The target is a protein adenylyltransferase: MNINEIKRKILPILLKYNVKKASIFGSYARGEQKETSDIDILVEFGEGKSLLDLVRLKYELEEVLGKKVDILTYNSIHPLLKERILNEAVNIL

The starting binder is an antibody Fv: VH: QITLKESGPTLVKPTQTLTLTCTFSGFSLDLSGSILSWIRQPPGKALEWLASIISITLNLYNPSLKSRLTVTKDTSKNQVVLTMTNMDPVDTATYYCARMTPDYENYWGQGTLVTVSS VL: DIQMTQSPSSLSTSVGDRVTITCRASQDIYKHLAWYQQKPGKAPKLLIYDASSLHSGVASRFSGSGSGTDFTFTISSLQPEDVATYFCQQFTIEPITFGQGTKLEIK

Binder residues are marked HC (heavy chain) or LC (light chain), and unmarked residues belong to the target. Numbering is sequential along each chain. All structures and binding effects here are computed predictions, not laboratory measurements.

The site centers on a target helix that presents hydrophobic Leu51, Leu52, Leu54 and Val55. The starting HC covers this helix and reaches the strand bearing Asp70 and Leu72. The LC meets the helix's beginning and the preceding loop, Gly48 to Ser50. Each step mutates the parent sequence, meaning the best design so far.

HC Leu58 rests against Leu54 and Leu72, and LC Tyr30 against Gly48. Does HC L58Q + LC Y30R reduce predicted binding? Yes, it reduces it, and both mutations are dropped. HC Gln58 keeps Leu72 and hydrogen-bonds to Ser76 but loses Leu54, while LC Arg30 still meets Gly48. A polar amide may suit the leucine patch poorly, though either mutation could be responsible.

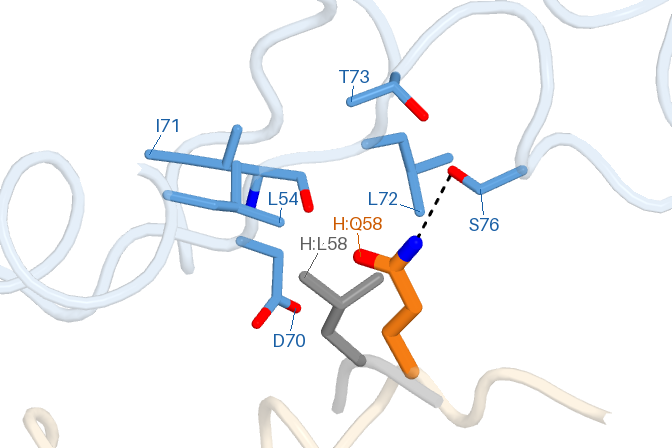
HC L58Q near Leu54, Leu72 and Ser76, with the old side chain gray, the new one orange and target residues blue. Throughout, dashed lines are the polar contacts of just the one model drawn; some don't hold up in repeat predictions, and the text doesn't count them.

LC Ile93 only grazes Leu51, and HC Leu58 again lies against its leucines. What consequence does HC L58F + LC I93L have? Predicted binding becomes stronger, and this becomes the parent sequence. HC Phe58 meets Leu72 and Ser76, while LC Leu93 settles against Phe45, Lys49, Ser50 and Leu51. LC Tyr30 gains a hydrogen bond to Glu47, and the backbone bond with Leu51 passes from LC Phe91 to LC Thr92. Fuller hydrophobic packing probably helps, but the credit cannot be divided.

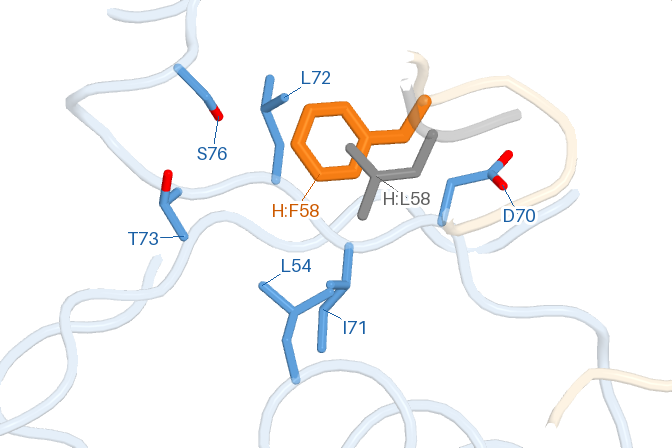
HC L58F beside Leu54, Leu72 and Ser76.

HC Pro102 touches Val55 and Arg56, bonding to the latter through its backbone, and LC Thr92 holds the backbone of Leu51. Does HC P102Y + LC T92W make the modelled binding better? No, it is predicted to be far worse, and the pair is discarded. Neither new residue can be placed reliably, so contacts offer no explanation. Large rings may simply not fit where the backbones approach so closely.

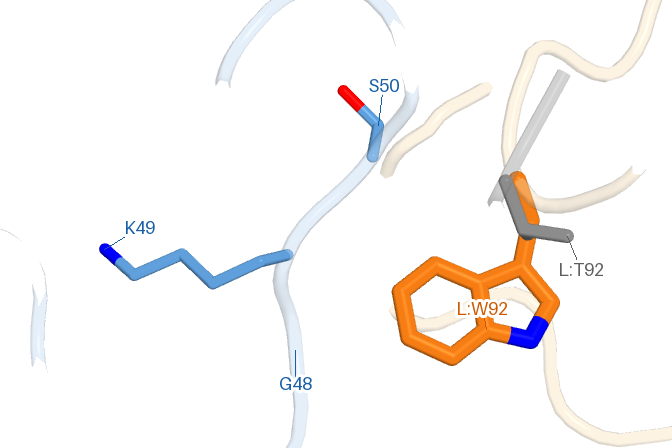
LC T92W beside Gly48, Lys49 and Ser50.

LC Leu93 nestles against Phe45 and the stretch from Lys49 to Leu51. Might LC L93Q make this a weaker binder in the model? Yes, a weaker one is predicted, so leucine stays. Glutamine merely brushes Leu51, the bond to Glu47 disappears, and the Leu51 backbone bond returns to LC Phe91. This lone mutation suggests that the spot needs a well-fitting nonpolar side chain.

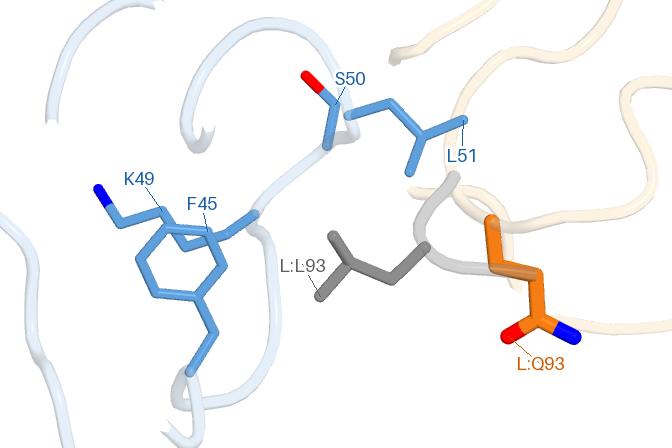
LC L93Q among Phe45, Lys49, Ser50 and Leu51.

LC His32 hydrogen-bonds to the Gly48 backbone and leans on Ser50. Would you expect LC H32S to help the binder engage? No, it is predicted to hinder engagement, and histidine is retained. Serine loses the bond and hardly reaches Ser50, probably because it is too short to span the gap.

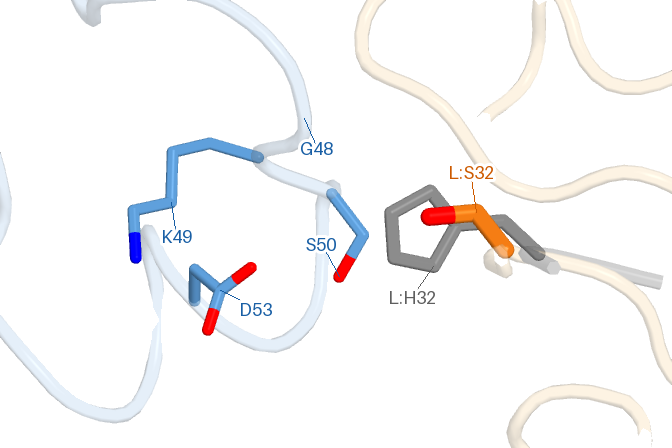
LC H32S near Gly48, Lys49, Ser50 and Asp53.

HC Met100 presses on Leu52, which HC Thr101 only skims. Does HC M100L + T101D reduce computed binding? Yes, it reduces it greatly, and the parent sequence stands. HC Leu100 has no stable contact, HC Asp101 still only skims Leu52, and HC Pro102 loses its packing against Val55 and Arg56. Losing methionine's reach, adding charge near a leucine, or both may unsettle this loop.

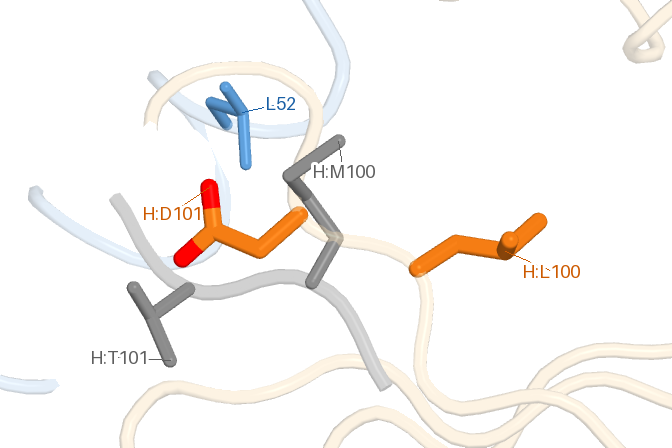
HC M100L + T101D next to Leu52.

HC Thr57 hydrogen-bonds to Asp70 through both backbone and side chain, while LC Phe91 lies on Leu52. What does HC T57P + LC F91G do? Predicted binding becomes weaker, so neither is kept. Proline touches Asp70 and Leu72 without those bonds, and glycine gives up Leu52. Proline has neither a backbone NH nor a hydroxyl, a plausible cause, although the missing ring may contribute.

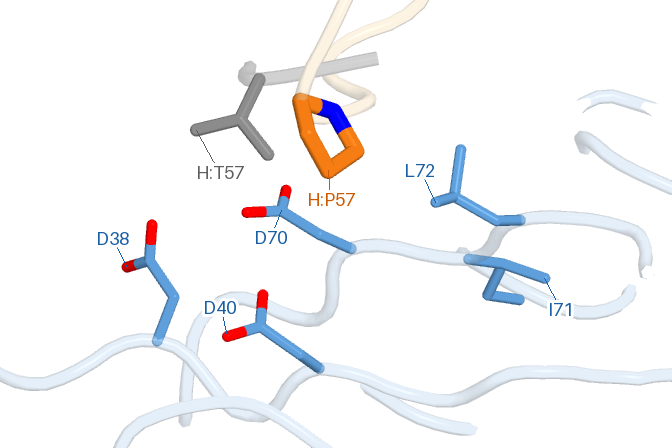
HC T57P near Asp70, Ile71 and Leu72.

HC Gly33 makes only glancing contact with Val55, and HC Asn59 has no consistent target partner. Does HC G33H + N59K improve modelled binding? Yes, predicted binding goes up, and both join the parent sequence. HC His33 lies against Tyr59, and HC Phe58 gains Leu51, while HC Lys59 finds no regular partner. The new ring contact is an appealing explanation, but an indirect effect of the lysine cannot be excluded.

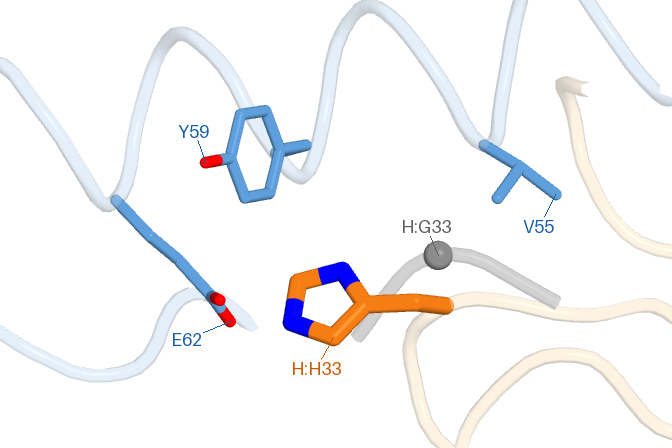
HC G33H facing Val55, Tyr59 and Glu62.

HC Ile35 touches Leu51, Leu52 and Val55, and HC Ile54 touches Leu51, Leu54 and Val55. Might HC I35V + I54V give a weaker predicted binder? Not weaker, just about equivalent, and the parent sequence stays. HC Val35 keeps only Leu51, and HC Val54 only Leu54. The lost contacts carry no clear cost, perhaps because valine preserves the branched, nonpolar character.

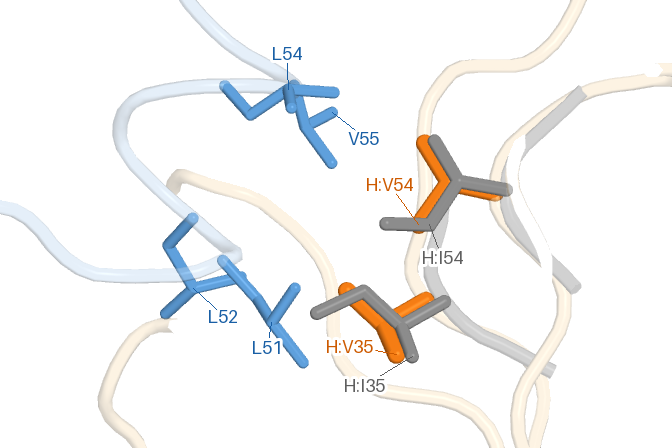
HC I35V + I54V against Leu51, Leu52, Leu54 and Val55.

HC Phe58 now spans Leu51, Leu54, Leu72 and Ser76, and LC Phe91 still covers Leu52. Would you expect HC F58L + LC F91T to help? No, the model expects it to hinder engagement, and both are set aside. HC Leu58 only brushes the target, and HC Ile54 loses Leu51 and Leu54. LC Thr91 takes over the Leu51 backbone bond but leaves Leu52. Poorer filling of the leucine patch is a likely cause, though neither mutation is isolated.

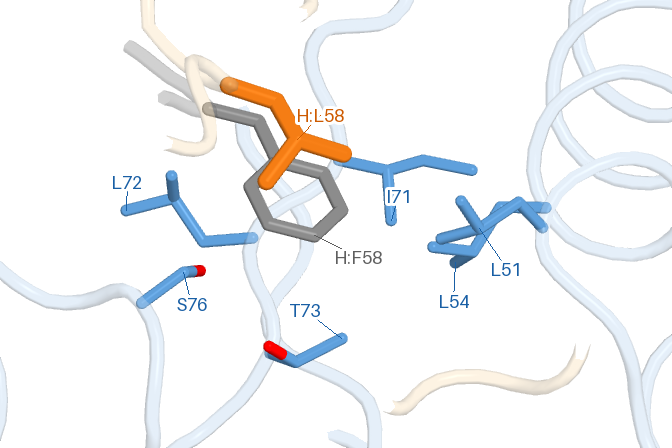
HC F58L among Leu51, Leu54, Leu72 and Ser76.

HC Ile56 scarcely reaches Asp70. Does HC I56R reduce predicted binding? No, it increases it, and arginine enters the parent sequence. HC Arg56 forms salt bridges with Asp38, Asp40 and Asp70, plus a backbone hydrogen bond to Asp70. Its long, positive side chain appears to complement this acidic cluster well enough to outweigh some lost packing at HC Ile35 and HC Ile54.

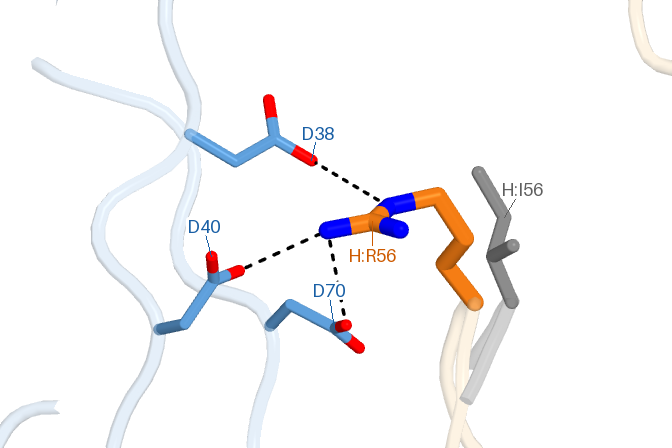
HC I56R near Asp38, Asp40 and Asp70.

HC Thr57 is hydrogen-bonded to Asp70, and LC Phe91 sits on Leu52. What consequence does HC T57S + LC F91D have? Essentially none; predicted binding is about unchanged, and neither is adopted. Serine preserves the Asp70 bonds and touches Leu72, so its hydroxyl seems sufficient. LC Asp91 only skirts Ser50, Leu51 and Leu52, suggesting that the ring is dispensable in this setting.

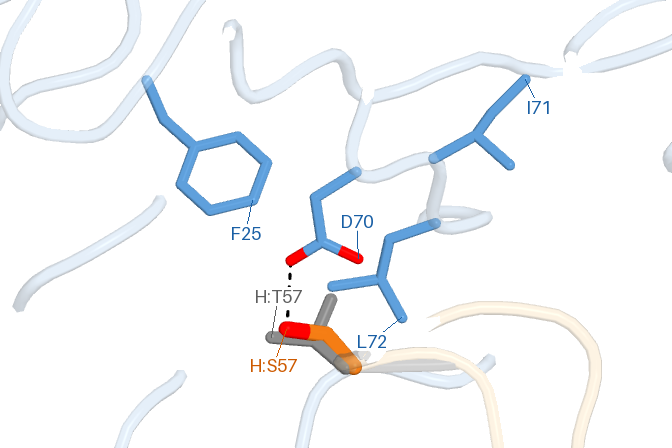
HC T57S near Phe25, Asp70, Ile71 and Leu72.

HC Ile54 now just grazes Leu51, Leu54, Val55 and Lys58, while HC Thr57 holds Asp70. Might HC I54V + T57S weaken the modelled binding? No, it comes out roughly equivalent, leaving the parent sequence in place. Valine fits against Leu54 and Val55, and serine again keeps the Asp70 bonds. Both smaller residues apparently retain the chemistry that matters.

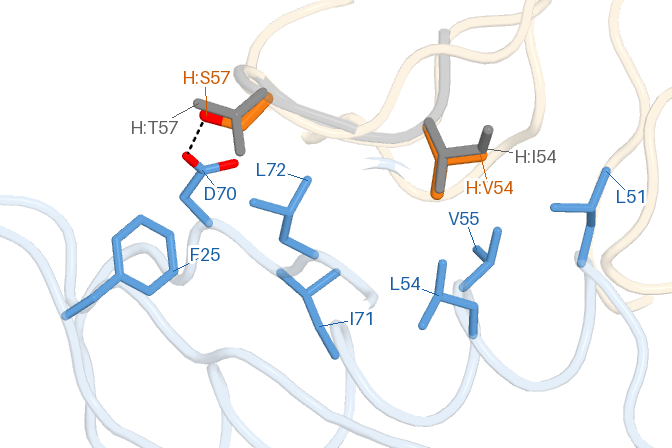
HC I54V + T57S with Leu54, Val55, Asp70 and Leu72.

LC Glu94 has no lasting contact with the target. Would you expect LC E94Y to help engagement? No, it is predicted to hinder it, so glutamate remains. Tyrosine finds no steady partner either, although LC Phe91 gains Ser50 and a backbone bond with Leu51. These contacts do not explain the decline, which might involve loop shape or charge.

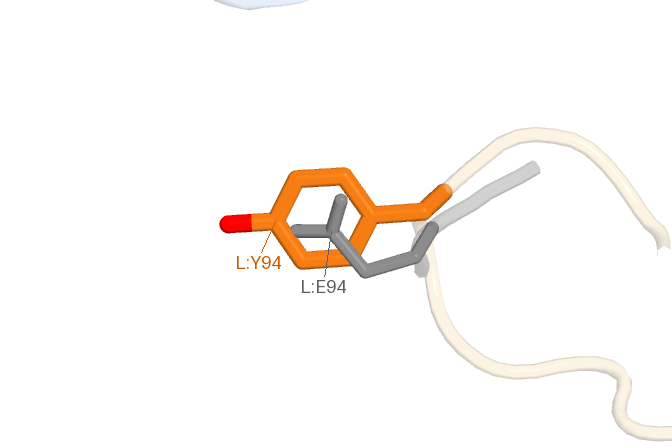
LC E94Y, with no target residue close enough to be drawn.

LC Phe91 rests on Leu52, and LC Glu94 remains unpartnered on the target. Does LC F91D + E94Y reduce computed binding? Yes, it reduces it sharply, and the pair is rejected. LC Asp91 takes the Leu51 backbone bond from LC Thr92, and LC Tyr94 faintly touches Asn75. LC Leu93 loses Phe45, and HC Phe58 loses Leu51. Since the drop exceeds that of LC E94Y alone, the aspartate tolerated earlier may become costly once the same loop is altered elsewhere.

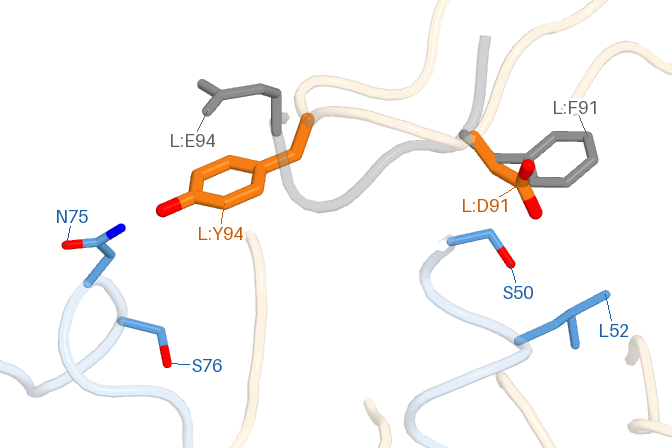
LC F91D + E94Y near Ser50, Leu52, Asn75 and Ser76.

The best design, predicted to bind far better than the start, carries HC G33H + I56R + L58F + N59K and LC I93L: VH: QITLKESGPTLVKPTQTLTLTCTFSGFSLDLSHSILSWIRQPPGKALEWLASIISRTFKLYNPSLKSRLTVTKDTSKNQVVLTMTNMDPVDTATYYCARMTPDYENYWGQGTLVTVSS VL: DIQMTQSPSSLSTSVGDRVTITCRASQDIYKHLAWYQQKPGKAPKLLIYDASSLHSGVASRFSGSGSGTDFTFTISSLQPEDVATYFCQQFTLEPITFGQGTKLEIK

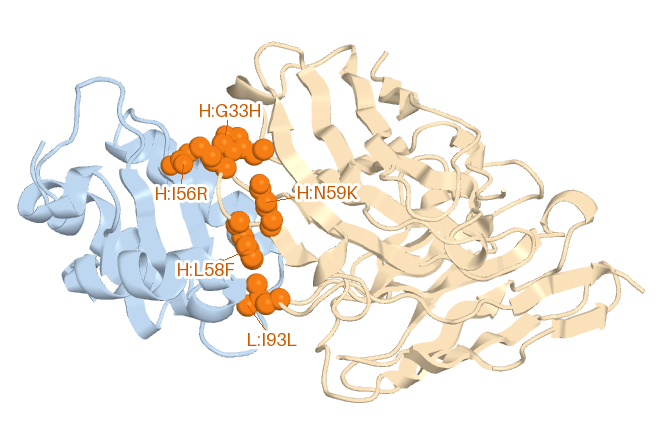
The final complex, with the target pale blue, the binder pale orange and side chains that differ from the start as orange spheres.

The predictions favor a nonpolar cover over Leu51, Leu52 and their surroundings, supplied by HC Ile35, HC Phe58, HC Met100, HC Pro102 and LC Leu93. Around that core, they favor a long positive side chain at HC 56 for the aspartate cluster, a hydroxyl and free backbone NH at HC 57 for Asp70, and histidine at LC 32 for the Gly48 backbone. HC His33 against Tyr59 is supported only together with HC Lys59. Valine at HC 35 or HC 54 and serine at HC 57 appear tolerated, while tolerance at LC 91 seems to depend on the accompanying mutation.

The predictions disfavor glutamine at LC 93, serine at LC 32 and tyrosine in place of LC Glu94. Above all, they argue against the pairs that rework the third binding loops: large aromatics at HC 102 and LC 92, leucine and aspartate at HC 100 and HC 101, and aspartate and tyrosine at LC 91 and LC 94.